User: What surface does this binder cover? The target is a DUF695 domain-containing protein from Nocardioidaceae.

Target: MTSLPPVHTQSDLLAVWRQLMEPLGFGGSSVWMLRIQPDRAVVPQVVEIAEVEGPPEPDLTESFAEVLRLLDQDDPGHAYAFLRSRPGTGTADHTDRAWAAFLYDAGRVAGVGVEVVHLATDADVVPLPLDEIGLGRTA

Starting binder: LARLLSRTPKKPRPKKKGEITITIRVQNPDNPDEVIEYVYDPNFNLYRVSRRSDPKLVRILRLLAQ

This is the structural model for those sequences.
């Protein structure tokens, strides 16, 4: 049994999420949040946003961005790592991509760093990078 | 985080029919086998606070503490 390693790379974060989410098997849909300190250590707290079966409501972005902004004021320089978990073995669907897009957008509006969003299904844990969810060009 | 969650309105309002809610679960700092569940409207106004057992979340929190 070892402490979680610091998160320097996307593969580090994927390994953390796999360790936390296994054994796979989900009865409902959630979004999970971890915070990463400026020294890249994982904050030993997790937040579950539970019962998120459908895509996010269009106007939730501003409210969630305000929450992220307040968290950043308390602990500046933290990065935010999100994972959506849901039942089923299929690859990312429209709802999965909508949640990932929302989380990236909320981070952008709040001015905080959002790590690559991940998806945990009953079959696997996989990344949902911003450029794969169809938000167009990024500069 | 606990400070942010505790700064919500102190007078929870009744849930309206068909209203979308946001459920946030975090560890109870006074009892590590228990989670606190906060239920909010989409503007993060507090609807309900409750305590519950959540084996998956407790397992994750134990892994984070190692």
């Amino acid at each position: 049994m070892t402490s979680l390693p610091p998160v320097h790379t996307q593969s580090d974060l994927l390994a953390v999420w796999r360790q936390l989410m296994e054994p796979l098997g989900f009865g409902g849909s959630s979004v999970w949040m971890l915070r990463i300190q400026p020294d890249r250590a994982v904050v030993p707290q997790v937040v579950e946003i539970a019962e998120v079966e459908g895509p996010p409501e269009p106007d939730l972005t501003e409210s969630f961005a305000e929450v992220l902004r307040l968290l950043d004021q308390d602990d500046p320089g933290h990065a935010y790592a999100f994972l959506r978990s849901r039942p089923g073995t299929g690859t990312a669907d429209h709802t999965d991509r909508a949640w990932a897009a929302f989380l990236y957008d909320a981070g952008r509006v709040a001015g905080v760093g959002v790590e690559v969003v991940h998806l945990a299904t009953d079959a696997d844990v996989v990344p949902l990078p911003l450029d794969e969810i169809g938000l167009g060009r990024t500069a | 985080l606990a400070r942010l969650l505790s700064r919500t309105p102190k007078k929870p309002r009744p849930k309206k029919k068909g209203e979308i809610t946001i459920t946030i679960r975090v560890q109870n700092p006074d009892n590590p086998d228990e989670v606190i569940e906060y239920v909010y409207d989409p503007n993060f106004n507090l609807y309900r606070v409750s305590r519950r057992s959540d084996p998956k979340l407790v397992r994750i929190l134990r892994l984070l503490a190692q």

Advisor: It covers an exposed strand edge and the largely hydrophobic patches on either side. The binder's first strand pairs with target E48 and A50. Binder L1, L4 and F44 lie against the target helix carrying V67 and L71, while the binder's second helix rests on target L20, W32 and V46. All structures and mutation effects here are computed, not measured.

User: Taking the best design so far as the parent each time, what do R59Q and A65E do in the second helix?

Advisor: The modelled interaction gets much stronger. Q59 keeps arginine's hydrogen bond to the target's E22 backbone and adds one to the L20 backbone, while E65 only grazes target M1 and P44. Binder K56, L57 and I60 also gain packing. The helix may sit more snugly, though neither mutation is tested alone. This mutant becomes the parent.

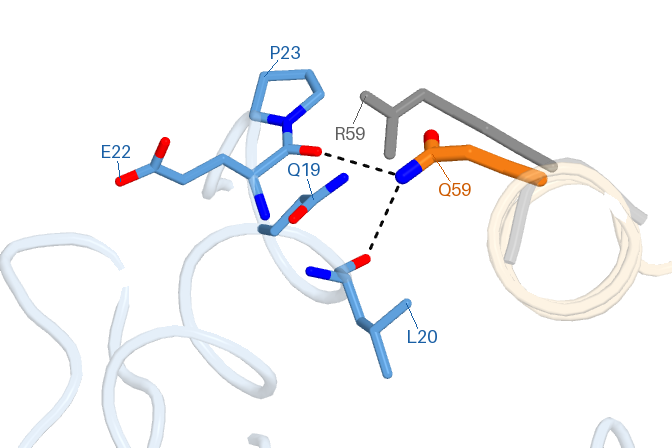
R59Q near target L20 and E22, with the old side chain gray, the new one orange and target residues blue. Only one of the repeated predictions is pictured each time, with dashes for its possible hydrogen bonds; the text follows the consensus of the predictions, so the two can differ.

User: What about V26Y, in the first strand?

Advisor: It greatly weakens the modelled interaction. Valine rests against target V47, whereas the tyrosine mutant has no reliable placement. The ring is probably too bulky here.

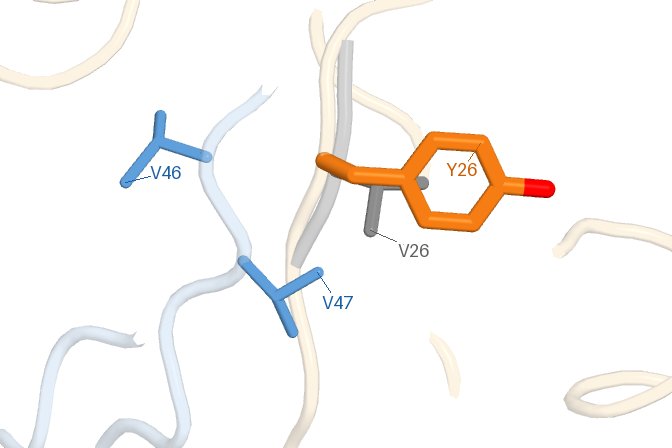
V26Y beside target V46 and V47.

User: And L63M, in the second helix?

Advisor: The modelled interaction becomes much weaker. Leucine leans on target L20, but methionine turns to target S3 and L4, making a backbone hydrogen bond with the latter. Those contacts apparently cannot replace a branched side chain on L20.

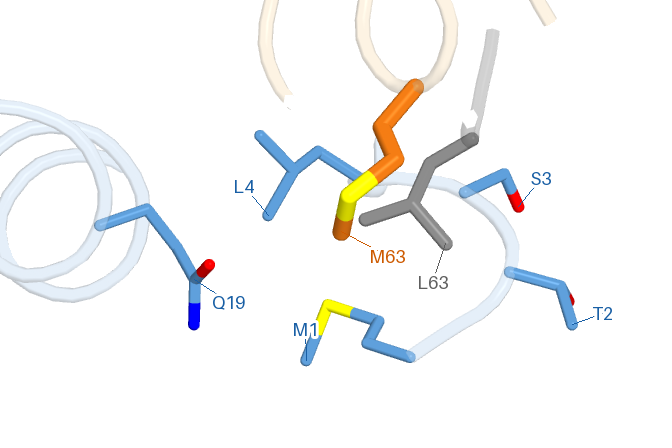
L63M near target S3 and L4, with the old binder overlaid on the new pose.

User: How does V26M fare with the loop mutation P42F?

Advisor: The modelled interaction weakens. M26 meets target Q45 instead of V47, and F42 trades proline's backbone hydrogen bond to target S63 for packing against I49, L60, S63 and F64. The binder shifts, taking its L1 off target V47 and its I22 off target L60. Either larger side chain could be displacing it.

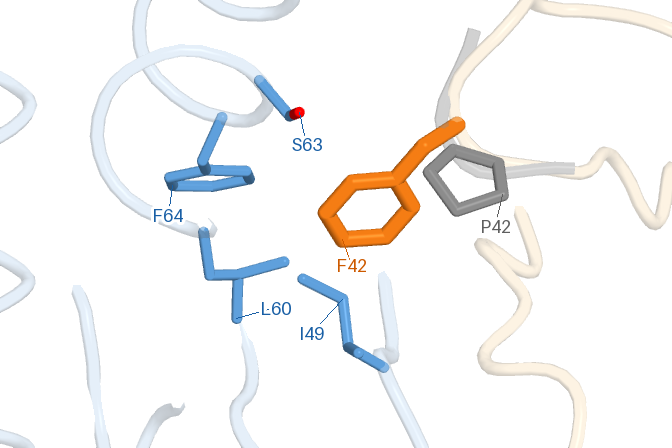
P42F near target I49, L60, S63 and F64, with the old binder overlaid on the new pose.

User: What happens with L63H?

Advisor: The result is a much weaker modelled interaction. Histidine still touches target L20 and adds hydrogen bonds to the Q19 and L20 backbone, but binder L57 leaves target V46 and binder Q66 loses a backbone bond to target S3. A polar ring may seat the helix less well.

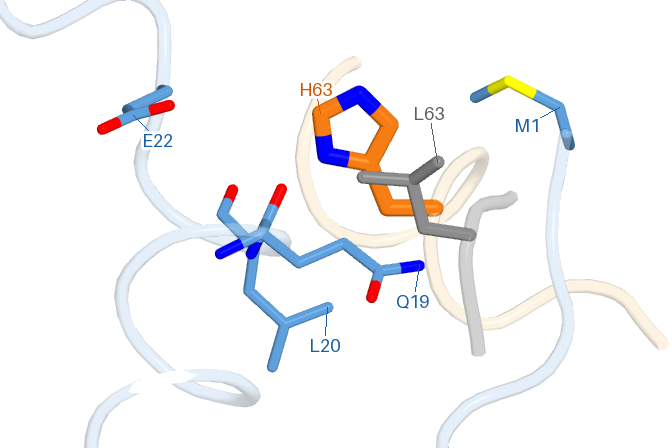
L63H beside target Q19 and L20.

User: What about I22M and T23W, in the first strand?

Advisor: Together they weaken the modelled interaction sharply, leaving the pose uncertain. In the parent, I22 touches target L60 and T23 pairs with target A50. Both are beta-branched residues that favor strands, so replacing either might loosen the pairing.

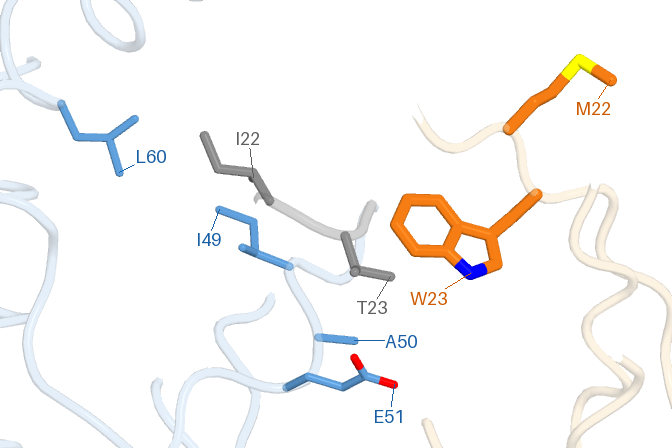
T23W and I22M near target A50 and L60, with the mutant overlaid on the parent's pose.

User: And L1F with L57I?

Advisor: The modelled interaction is far weaker, with no dependable pose. The parent's L1 nestles against target V47 and L71, and its L57 against target W32 and V46. Both replacements stay hydrophobic, suggesting that shape matters at one or both sites.

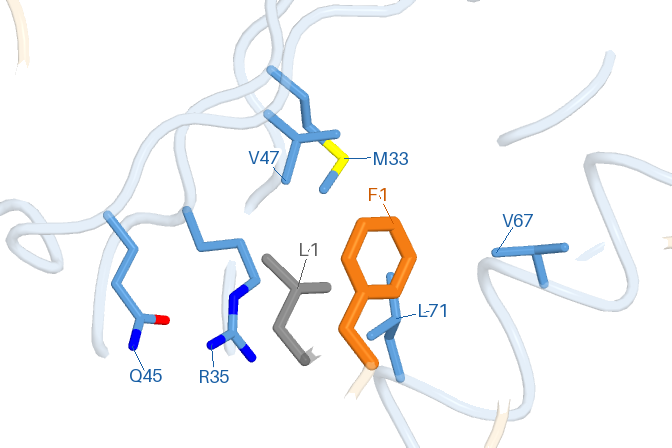
L1F near target V47 and L71.

User: What does K56P do?

Advisor: It makes the modelled interaction much weaker, and no convincing pose emerges. Lysine hydrogen-bonds to the target backbone at M21 and P23 and lies against W32. Proline cannot donate those bonds or reach as far.

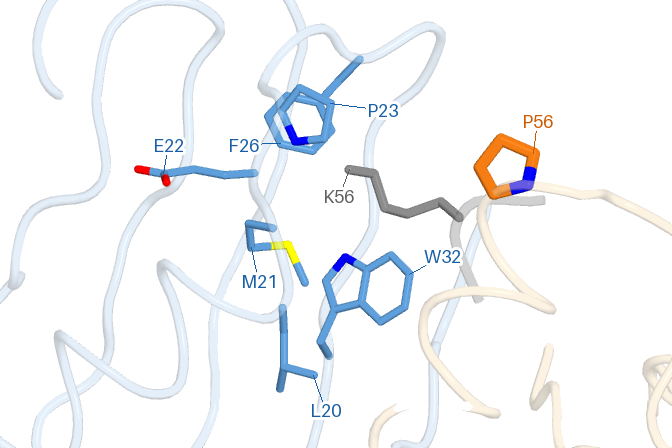
K56P near target M21, P23 and W32.

User: How about L1A with the loop mutation N43D?

Advisor: The modelled interaction weakens greatly. Alanine only brushes the pocket that leucine occupies by target V47 and L71, and D43 loses asparagine's faint contact with target S63. The underfilled pocket is a plausible cause, though the added charge may contribute.

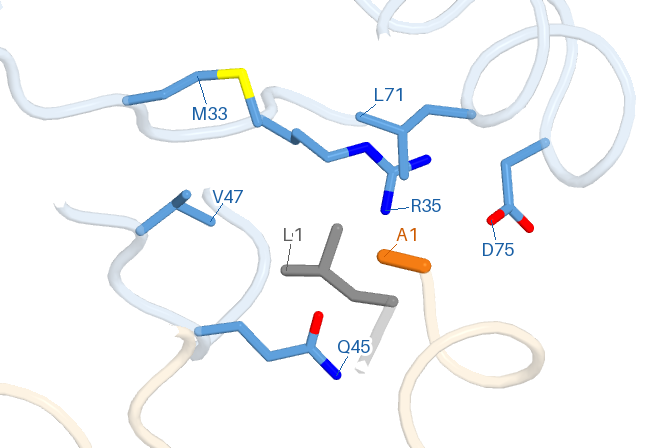
L1A near target Q45, V47 and L71.

User: And I20P, in the loop before the first strand?

Advisor: The modelled interaction gets stronger. Proline rests on target E57 just as isoleucine does, so the contacts don't explain the gain. It may stiffen the approach to the strand. This mutant is the new parent.

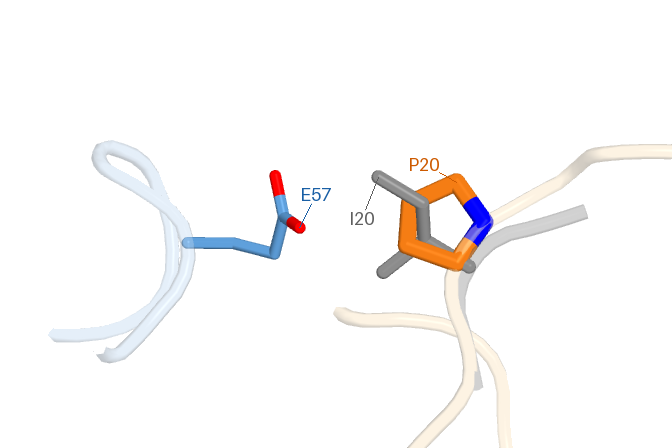
I20P beside target E57.

User: What comes of L63A?

Advisor: A far weaker modelled interaction. Alanine scarcely reaches target Q19 and L20, and seems too small to replace leucine's packing. Binder Q59 also loses its bond to target L20, and binder L57 its contact with target V46.

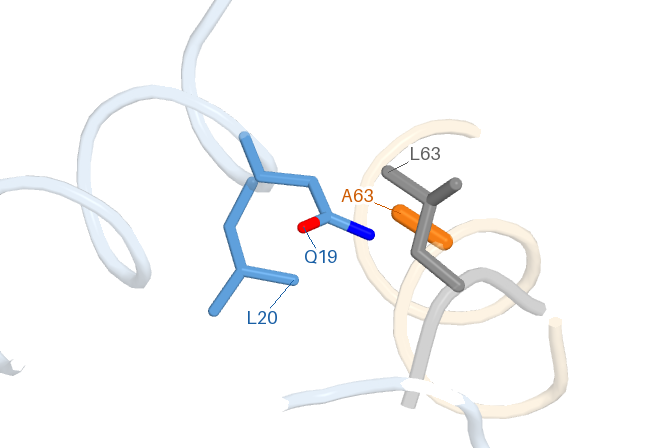
L63A beside target Q19 and L20.

User: What about I24R in the first strand, with Q66H at the C-terminus?

Advisor: The modelled interaction gets much weaker. R24 presses on target V47, which isoleucine only skims, and H66 loses glutamine's backbone hydrogen bond to target S3. The strand slips by two residues, so binder T23 pairs with target E48 instead of A50. That register appears less favorable, whichever mutation drives it.

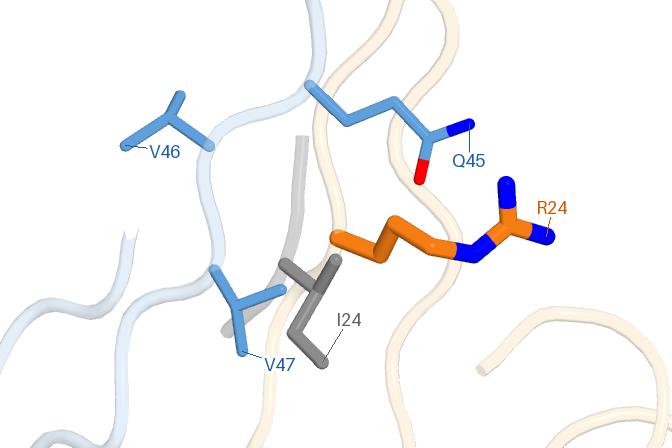
I24R near target V46 and V47, with the old binder overlaid on the new pose.

User: And R25Y in that strand, with the reversion Q59R?

Advisor: They weaken the modelled interaction greatly. R25 forms salt bridges with target E48 and E51. Tyrosine keeps a hydrogen bond to E48 but cannot offset the charge, and its backbone pairs with target V46 as the strand slides. R59 bonds to target Q19 and E22 instead of L20 and E22. Either change could contribute.

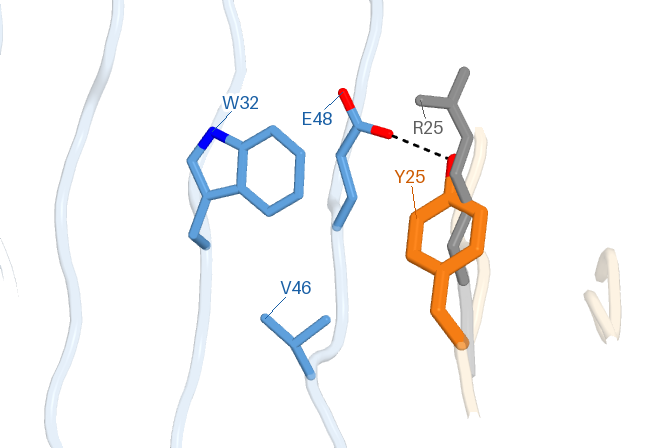
R25Y near target W32, V46 and E48, with the old binder overlaid on the new pose.

User: How does K56M with L57I turn out?

Advisor: The modelled interaction is much weaker. Methionine lies against target M21, F26 and W32 but lacks lysine's hydrogen bonds. I57 keeps target W32 and loses V46, and binder Q59 loses its bonds too. Hydrophobic contact seems a poor substitute for these polar anchors, though L57I may share responsibility.

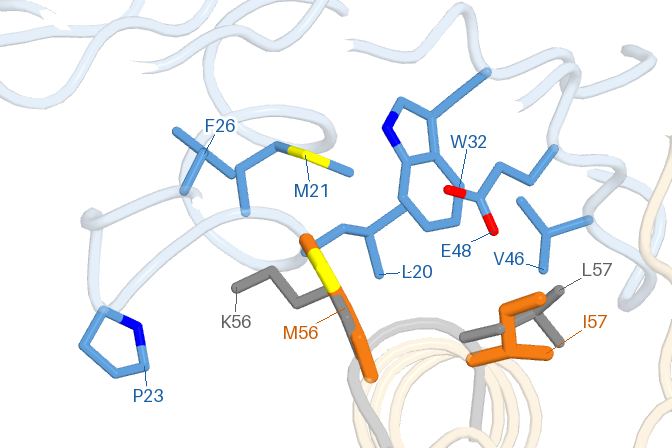
K56M and L57I near target M21, F26, W32 and V46.

User: And A2L, in the first helix?

Advisor: The modelled interaction is essentially unchanged. Neither side chain makes lasting contact with the target, so the parent keeps alanine.

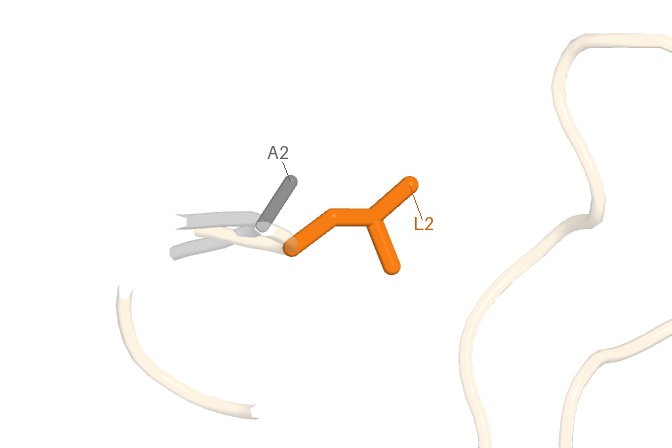
A2L, with no target residue close enough to draw.

User: What about L1I with E65P?

Advisor: The pair leaves the modelled interaction far weaker and the pose unresolved. Isoleucine may fit target V47 and L71 less well than leucine. E65 hardly touches target P44, but proline could distort the end of the binder's helix.

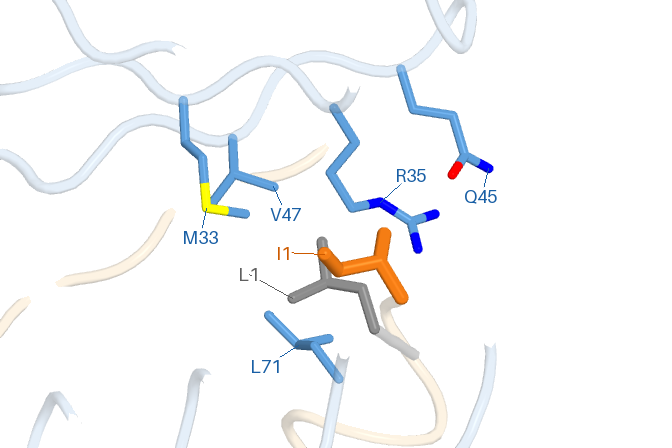
L1I near target V47 and L71.

User: What do L61Q and L63I do in the second helix?

Advisor: They strengthen the modelled interaction. Where L61 simply rests on target Q45 and V46, glutamine hydrogen-bonds to the P44 and V46 backbone, probably satisfying exposed polar groups. I63 keeps leucine's contact with target L20 and adds Q19. Their contributions can't be separated, and both pass into the new parent.

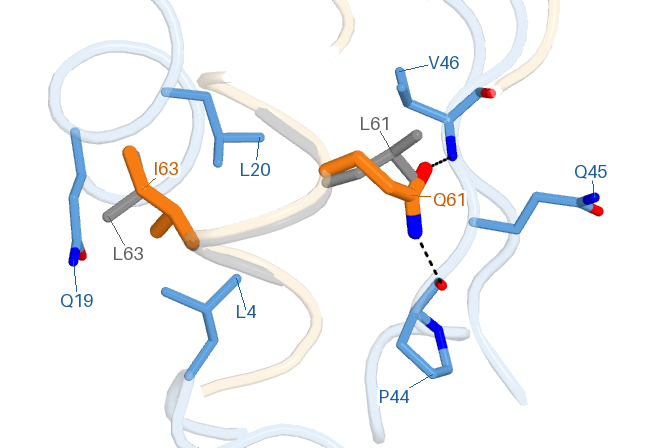
L63I and L61Q near target Q19, L20, P44 and V46.

User: And R25Y with the reversion Q61L?

Advisor: The modelled interaction becomes much weaker. L61 loses glutamine's hydrogen bonds and only grazes target V46. Y25 again gives up the salt bridges and pairs with target V46. The repeated slip points toward R25Y, although it is never tested alone.

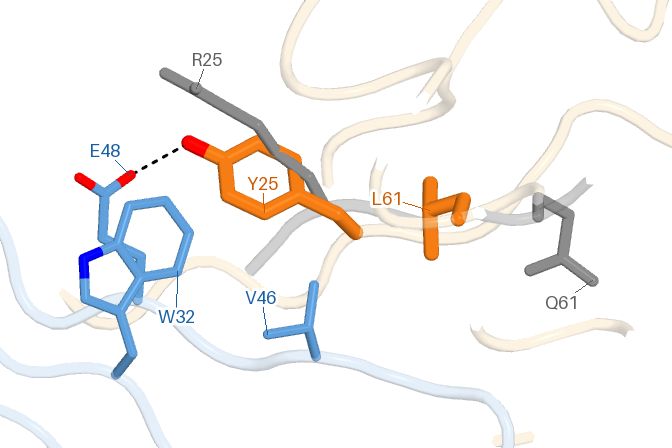
R25Y and Q61L near target W32, V46 and E48, with the old binder overlaid on the new pose.

User: Which design is best overall?

Advisor: The one carrying I20P, R59Q, L61Q, L63I and A65E, whose modelled interaction is much stronger than the starting binder's.

Final binder: LARLLSRTPKKPRPKKKGEPTITIRVQNPDNPDEVIEYVYDPNFNLYRVSRRSDPKLVQIQRILEQ

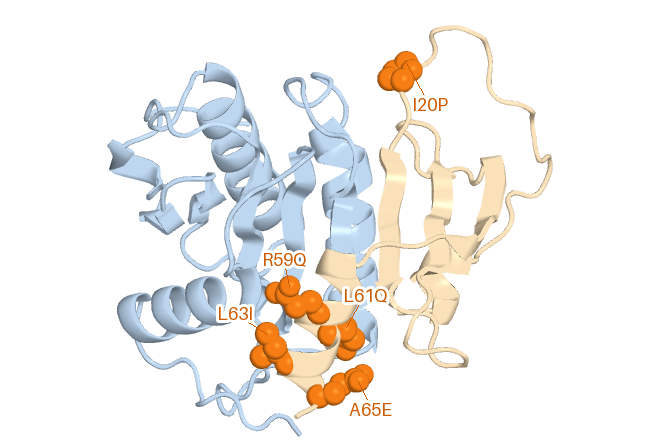
The final complex, with the target pale blue, the binder pale orange and the changed side chains as orange spheres.

User: What does this target want from a binder?

Advisor: The predictions favor a strand held in register, with binder T23 paired to target A50 and a positive R25 facing target E48 and E51. They favor compact valine at binder 26 and proline at binder 20. Binder L1, L4 and F44 supply hydrophobic cover around target V47, V67 and L71, though only L1 is varied, and always alongside another mutation.

In the second helix, they favor hydrophobic L57, I60 and L64 over target L20, W32 and V46, with leucine or isoleucine at binder 63 against target L20. Around these, binder K56, Q59 and Q61 supply hydrogen bonds to the target's backbone.

They disfavor tyrosine at binder 26, proline at 56, and alanine, methionine or histidine at 63. Above all, they warn against new contacts that come at the cost of the strand's register or the helix's polar anchors.